# Fitting a nanobody to a PRC-barrel domain

How does a binder grip a surface where negative charges lie beside greasy side chains and exposed backbone? Charged partners must repay the cost of shedding water, while nonpolar ones must fit closely. This is the problem posed by our target, a PRC-barrel domain protein from Asanoa.

Target sequence: MPTADAPNASDAPDAAPEVTTDPPAIAQVTPGMEVQDATGVPVGLVGAVQQPDTEVRPELPAGPAEFFMANGYLLVDRGEQFENNVYVSGDQVDHISGTGDGTLVTLNVSWDELDRAVD

Starting nanobody: QVQLVESGGGLVQAGGSLRLSCAASGSIFRIYDMGWYRQAPGKQREVVATSLSRRLLYYADSVKGRFTISRDNDKNTVDLQMNNLKPEDTADYYCRALLRGYYGETADYWGQGTQVTVSS

Predicted starting complex, target first:
Amino acid sequence: MPTADAPNASDAPDAAPEVTTDPPAIAQVTPGMEVQDATGVPVGLVGAVQQPDTEVRPELPAGPAEFFMANGYLLVDRGEQFENNVYVSGDQVDHISGTGDGTLVTLNVSWDELDRAVD
Amino acid sequence: QVQLVESGGGLVQAGGSLRLSCAASGSIFRIYDMGWYRQAPGKQREVVATSLSRRLLYYADSVKGRFTISRDNDKNTVDLQMNNLKPEDTADYYCRALLRGYYGETADYWGQGTQVTVSS
């Protein structure tokens, strides 16, 4: 199938921030969102997102892989020159801010705690 | 489909400056890993600088401190400010827009290039 669903992140959500967010923050994450760590250091762009209890296994060793599948996870694209993309567990996503193309994912850990890149 | 048009190349004396600009068509410019690459005669093409976002930037060691990449997602442009140019910077400079497969499709576009010549 040549037609991919374009990431819907560019057009959702369009109004005031949601006030009632009982679900984990990862529920609001879509591909293409920018990611920064707890101190504001840029990490990359969301390449893929899996919600909690996913059957999609990340490229991590057994143990860590199951933890990420249970919590949900992001695969964060760092571009071609930084070959080690980064996995972020759902529990490391602190909050989502902004709207539209300015939407920003902020983590609750610093960049150097994310050295779980697949290598 | 994305088209890339470079401008700003030319002849400059060593120590001088040039600013290259790349204008991209298309509504999905923001998610592209944008970059400037160069190829000198007889050499392989090499990365100069890339911008995955306005803040996640890469520079080749040979240009660090002298070149600055910037992108404007509203105008769909990516620029390369080149200062303190040296004869070894002489090359064809190419804009590249790369979309990795994480977004449901892949793409790899190149501009036609712009020539930079730095005279000693």

All structures and outcomes here are computed predictions, untested by experiment. Numbering runs sequentially along each chain rather than following an antibody scheme. Each step edits the parent sequence, meaning the best design so far, usually in its binding loops, CDR1 to CDR3.

## Step 1: Leu57Asn/Arg100Ile/Tyr102Gly/Gly104Leu

In CDR3, Arg100 forms a salt bridge with target Asp77, while Tyr102 lies against target Gly47, Leu75 and Asp77 and hydrogen-bonds to Asn85. The binder's Leu57 only grazes target Phe82, and its Gly104 makes no steady contact.

Given these edits, the model expects greatly diminished binding. No reliable pose emerges. Losing a charge pair and an aromatic ring together is a plausible cause.

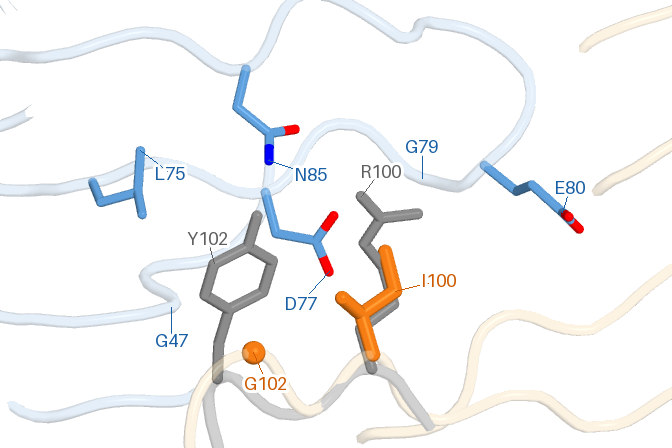
Arg100Ile/Tyr102Gly laid onto the parent pose near target Leu75, Asp77 and Asn85, with old side chains gray, new ones orange and target residues blue. The close-ups each come from a single predicted structure, whose polar contacts are dashed; some don't hold up in repeat predictions, and the text doesn't count them.

## Step 2: Thr50Ser/Leu56Lys

In CDR2, Thr50 rests against target Gln81, and Leu56 against target Arg78 and Phe82.

The prediction places this pair far below the parent sequence, with no dependable placement. Lysine may be unwelcome beside the target's positive Arg78, though neither edit is isolated.

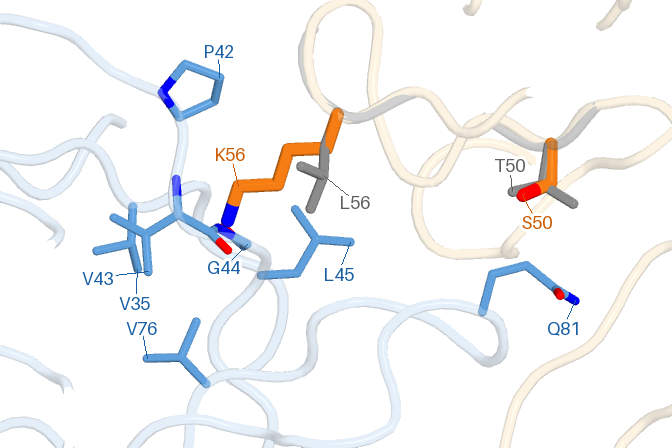
Thr50Ser/Leu56Lys laid onto the parent pose near target Pro42, Gly44 and Gln81.

## Step 3: Asp33Asn/Leu52Glu/Arg55Val/Leu56Ile

Asp33 in CDR1 hydrogen-bonds to the backbone of target Glu80. In CDR2, Leu52 covers target Leu45, Arg78 and Gly79, and Leu56 meets Arg78 and Phe82. Arg55 pairs with target Glu34, hydrogen-bonds to Gln36 and the Gly40 backbone, and leans on Pro42.

This variant should bind far less tightly. Its pose is unresolved, but burying glutamate in place of Leu52 could be costly on an acidic surface.

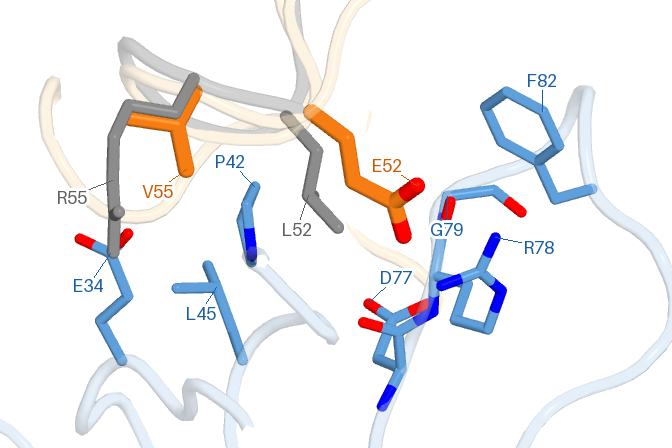
Leu52Glu/Arg55Val laid onto the parent pose near target Glu34, Leu45 and Arg78.

## Step 4: Tyr102Pro

Tyr102 spans target Gly47, Leu75, Asp77 and Asn85.

With proline here, the model expects diminished binding. Pro102 touches only target Ala48, and the binder's Tyr103 loses target Gly47. The short, rigid ring probably both uncovers the patch and reshapes the loop.

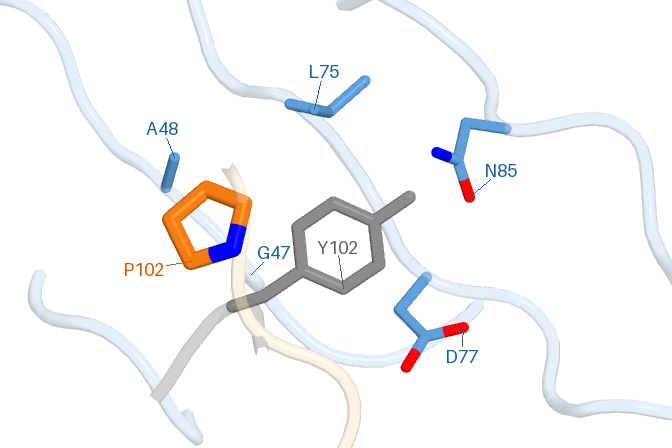
Tyr102Pro with target Gly47, Ala48, Leu75 and Asp77.

## Step 5: Phe29Ser/Asp33Glu/Tyr103Asp/Ala107Tyr

The binder's Phe29 and Ala107 have no steady contacts. Asp33 bonds to the target's Glu80 backbone, and Tyr103 lies on target Gly47.

The prediction puts this set below the parent sequence. Glu33 keeps the bond but brings its charge near Glu80's. Asp103 holds no contact, and the binder's Tyr102 slips off its patch. Repulsion and lost packing may both contribute.

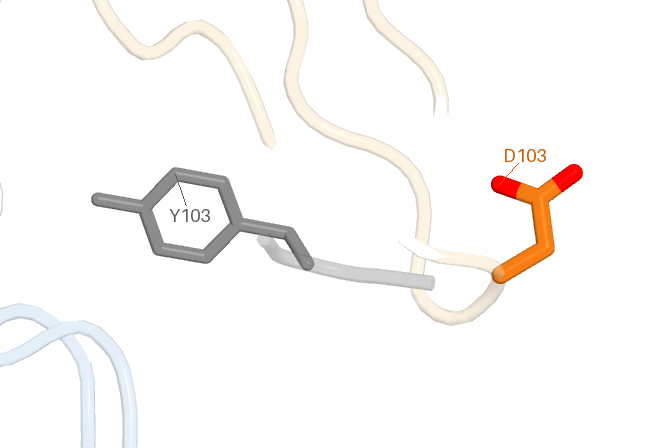
Tyr103Asp with the old binder laid onto the new pose and no target residue close enough to draw.

## Step 6: Leu56Ser

Leu56 sits against target Arg78 and Phe82.

The serine variant should bind much more weakly, and the model cannot place it reliably. A small hydroxyl probably cannot replace leucine's nonpolar cover over Phe82 and the hydrocarbon stem of Arg78.

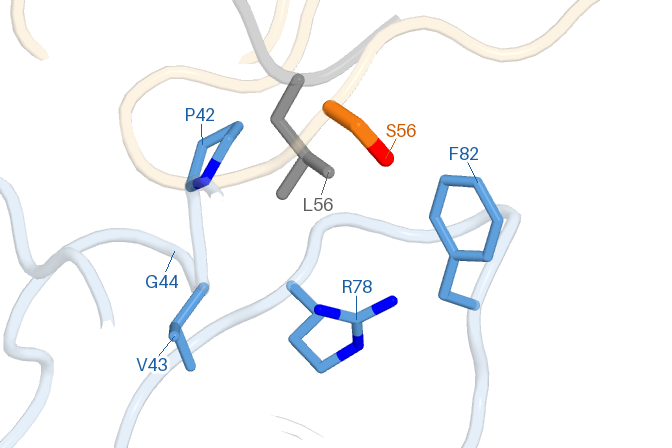
Leu56Ser laid onto the parent pose near target Pro42, Arg78 and Phe82.

## Step 7: Thr50Ile/Arg55Val

Thr50 touches target Gln81, while Arg55 reaches target Glu34, Gln36, Gly40 and Pro42.

Given this pair, expected binding falls sharply, and the pose is uncertain. Valine may be too short for that stretch, or isoleucine may crowd Gln81.

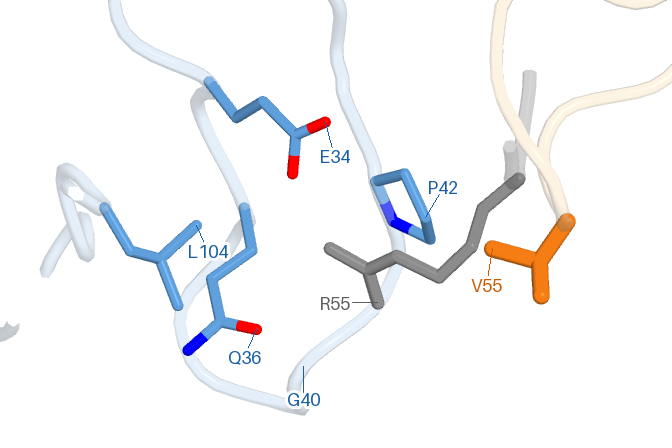
Arg55Val with target Glu34, Gln36, Gly40 and Pro42.

## Step 8: Arg55Phe/Tyr58Asn

Arg55 makes its polar network around target Glu34, and Tyr58, also in CDR2, lies against target Gln81 and Phe82.

The prediction ranks this variant far below the parent sequence, without a trustworthy pose. Asparagine offers much less packing surface than tyrosine, but Phe55 could equally be responsible.

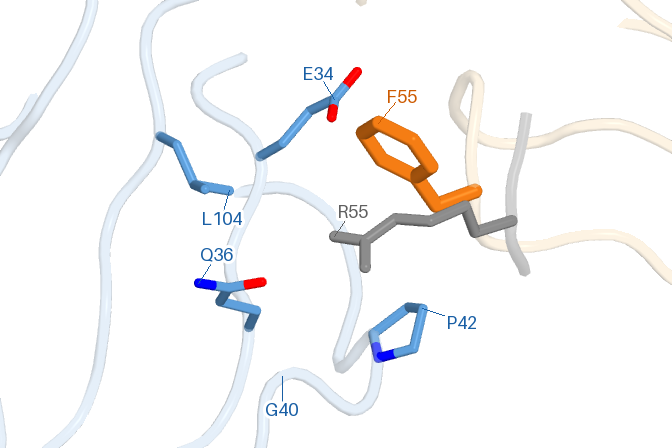
Arg55Phe with target Glu34, Gln36 and Pro42.

## Step 9: Arg30Gly

Arg30 in CDR1 forms a salt bridge with target Asp101 and a hydrogen bond to the target's Gly32 backbone.

This variant should bind about as well as the parent sequence, which stays in place. Gly30 merely brushes target Gly32 and Leu45, while Leu56 trades target Arg78 for Gly44. The salt bridge seems dispensable, perhaps because water satisfies both charges just as well.

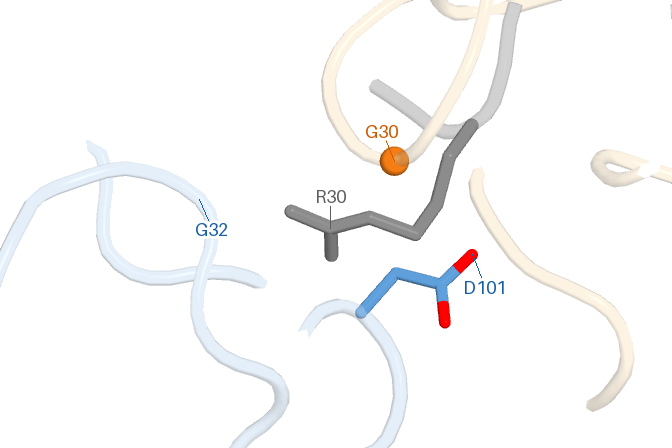
Arg30Gly with target Gly32 and Asp101.

## Step 10: Arg30His/Arg55Leu

Arg30 pairs with target Asp101, and Arg55 with target Glu34.

Given both edits, the model expects improved binding, and this becomes the parent sequence. His30 rests against Asp101. Leu55 covers target Glu34 and Pro42 and makes a backbone hydrogen bond with Glu34, while the binder's Asp33 loses its bond to target Glu80. Close packing can apparently stand in for charge pairing, though the credit cannot be divided.

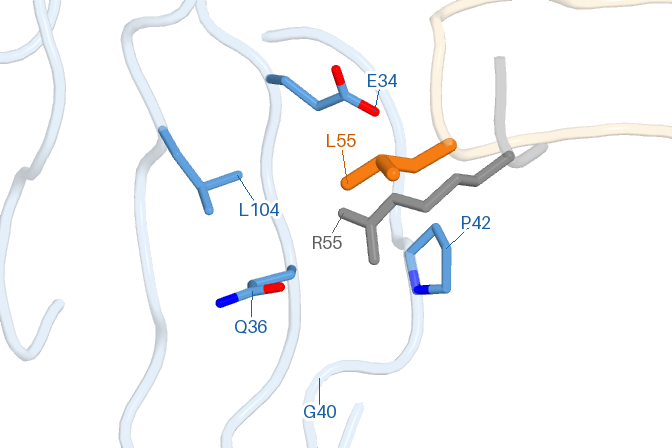
Arg55Leu with target Glu34, Gln36 and Pro42.

## Step 11: Thr50Ser/Leu52Met/Tyr58Val/Tyr103Arg

Thr50 and Tyr58 meet target Gln81, with Tyr58 also on Phe82. Leu52 covers target Leu45, Arg78 and Gly79, and Tyr103 covers target Gly47.

The prediction places this set far below the parent sequence. No credible pose results, possibly because several fitted surfaces change at once.

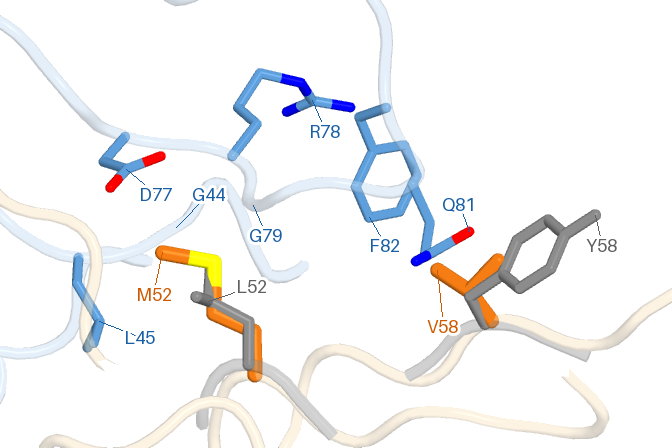
Leu52Met/Tyr58Val with target Leu45, Arg78, Gln81 and Phe82.

## Step 12: Tyr102Leu

Tyr102 still covers target Gly47, Leu75 and Asp77 and bonds to Asn85.

The leucine variant should bind more tightly, and it is carried forward. Leu102 keeps Leu75 and Asp77 without the Asn85 bond. The binder's Asp33 and Arg100 gain hydrogen bonds to the target backbone at Glu80 and Gly79, respectively, while His30 leaves target Asp101. A more compact hydrophobic group may let the loops settle closer.

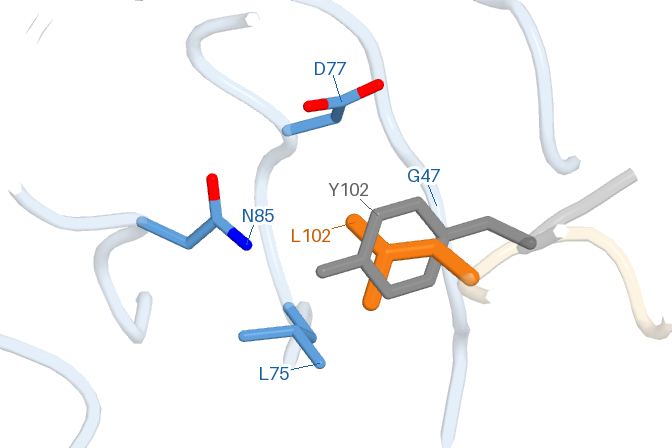
Tyr102Leu with target Gly47, Leu75, Asp77 and Asn85.

## Step 13: Arg96Lys

Arg96 in CDR3 forms a salt bridge with target Glu80.

With lysine, the model expects greatly diminished binding. The bridge survives, and the binder's framework Tyr37 gains a hydrogen bond to Glu80, but Leu102 loses target Asp77 and Tyr103 loses target Gly47. The shorter side chain may shift CDR3, although the contacts hardly explain so large a drop.

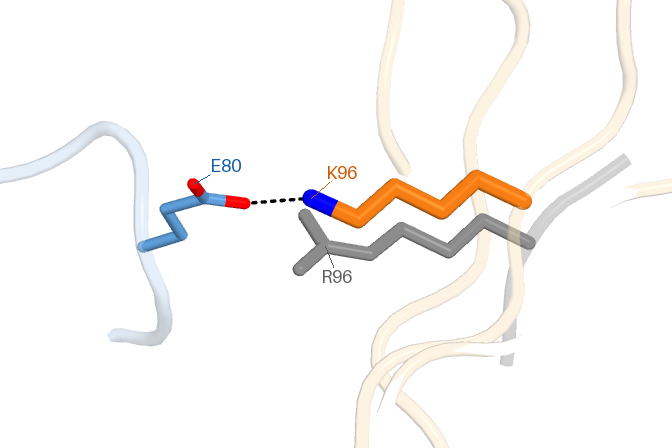
Arg96Lys with target Glu80.

## Step 14: Leu55Arg/Leu102Arg

Leu55 lies on target Glu34 and Pro42, and Leu102 on target Leu75 and Asp77.

The prediction puts this pair far below the parent sequence. The arginines form salt bridges with Glu34 and Asp77, yet position 102 loses Leu75, and CDR2 loses contacts with target Leu45, Asp77 and Gln81. The new charge pairs apparently fail to repay the lost packing.

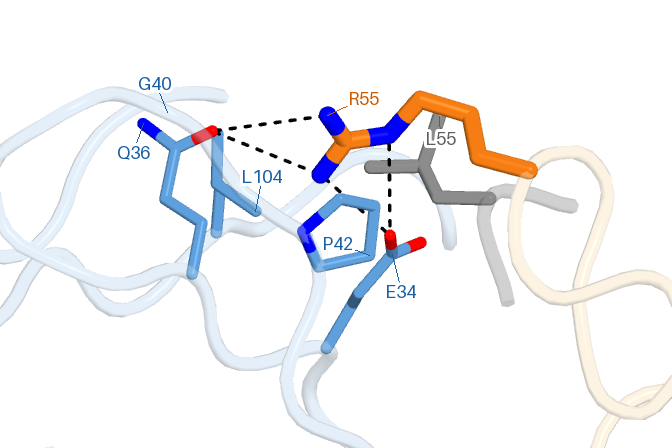
Leu55Arg with target Glu34, Gln36 and Pro42.

## Step 15: Tyr103Gly

Tyr103 lies over target Gly47.

The glycine variant should bind less tightly. Gly103 makes no steady contact, although the binder's Arg100 gains one with target Glu80. A target glycine leaves backbone exposed, and a flat ring probably covers it well.

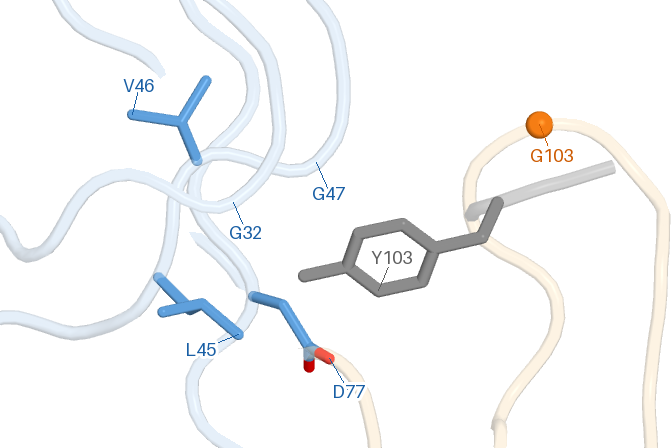
Tyr103Gly with target Val46, Gly47 and Asp77.

## Step 16: Leu56Ile

Leu56 now touches target Pro42, Arg78 and Phe82.

Given isoleucine, the model expects much weaker binding. Ile56 keeps Pro42 and Phe82 but exchanges Arg78 for target Val43 and Gly44. Since both serine and leucine's own isomer fare poorly, shape seems to matter alongside hydrophobicity.

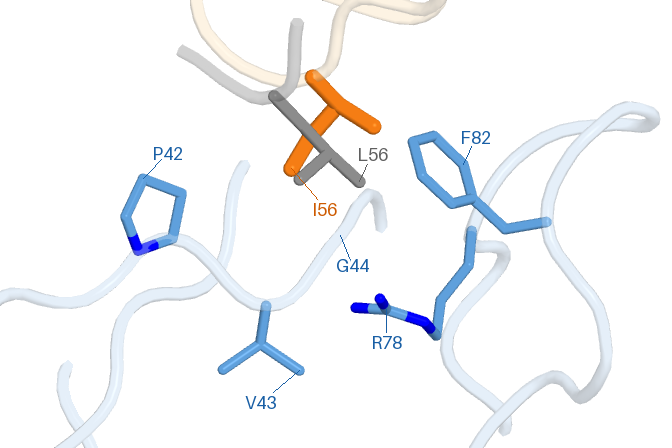
Leu56Ile with target Pro42, Val43, Gly44, Arg78 and Phe82.

## Step 17: Asp33Ile/Leu55Gly/Leu57Tyr/Leu102Ile

Asp33 bonds to the target's Glu80 backbone. Leu55 covers target Glu34 and Pro42, Leu57 skims target Phe82, and Leu102 covers target Leu75 and Asp77.

The prediction ranks this set far below the parent sequence, with no settled pose. Losing both a hydrogen bond and the side chain at 55 may contribute.

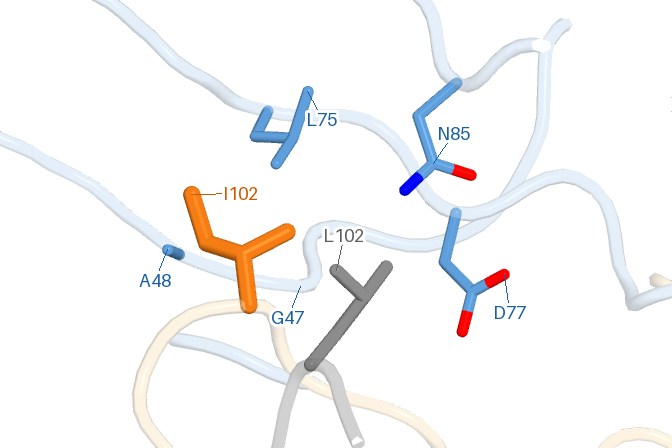
Leu102Ile with target Gly47, Leu75 and Asp77.

## Step 18: Ser53Thr/Leu55Arg/Arg96Lys/Arg100Ser

Ser53 in CDR2 hydrogen-bonds to target Glu34 and touches Leu45, while Leu55 covers Glu34 and Pro42. Arg96 pairs with target Glu80, and Arg100 pairs with target Asp77 and bonds to the Gly79 backbone.

This variant should bind more tightly, and it replaces the parent sequence. Thr53 rests on Glu34 and Leu45, Arg55 restores its polar network, Lys96 keeps the Glu80 bridge, and Ser100 touches Asp77. The binder's Tyr37 gains a bond to Glu80, and Tyr103 reaches target Val46.

Arg96Lys was costly alone, so its effect evidently depends on context. Perhaps the smaller Ser100 lets CDR3 adjust, but no edit here earns individual credit.

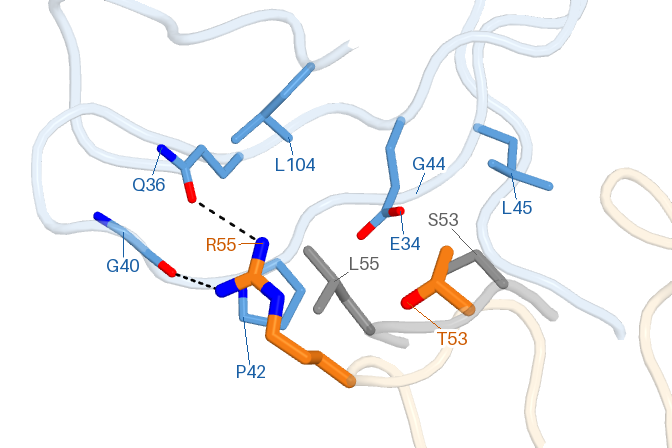
Ser53Thr/Leu55Arg with target Glu34, Gln36, Gly40, Pro42 and Leu45.

## The resulting design

The best design comes from step 18, with a confidently modelled interface and predicted binding far better than at the start. It carries Arg30His/Ser53Thr/Arg96Lys/Arg100Ser/Tyr102Leu.

Final nanobody: QVQLVESGGGLVQAGGSLRLSCAASGSIFHIYDMGWYRQAPGKQREVVATSLTRRLLYYADSVKGRFTISRDNDKNTVDLQMNNLKPEDTADYYCKALLSGLYGETADYWGQGTQVTVSS

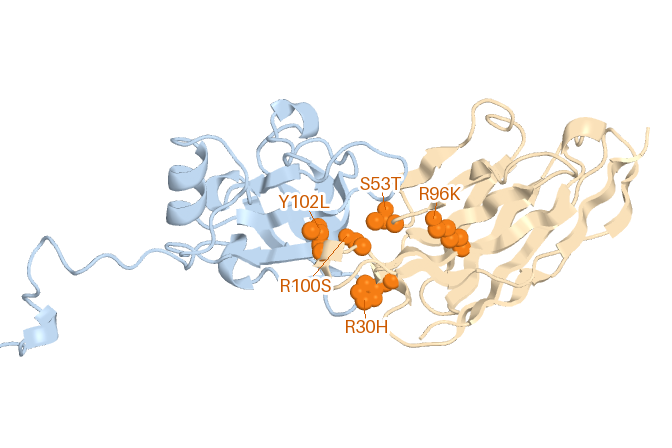
The final complex, with the target pale blue, the binder pale orange and side chains that differ from the start as orange spheres.

## What this target wants

The predictions favor well-fitted nonpolar cover. The clearest cases are binder Leu56 against target Pro42, Arg78 and Phe82, Leu102 over target Leu75 and Asp77, and Tyr103 over target Val46 and Gly47. Thr50, Leu52 and Tyr58 complete the CDR2 surface and look worth keeping, though none is tested alone.

Charge is favored selectively. Every parent sequence offers target Glu80 a positive residue at binder position 96, with lysine succeeding only alongside other edits. Position 55 accepts arginine or leucine against target Glu34 and Pro42, whereas the salt bridges from positions 30 and 100 appear optional.

The predictions argue against shrinking or rebranching Leu56, putting proline at 102 or removing the ring at 103. More tentatively, they discourage adding acids near the target's own, or trading snug packing for another salt bridge.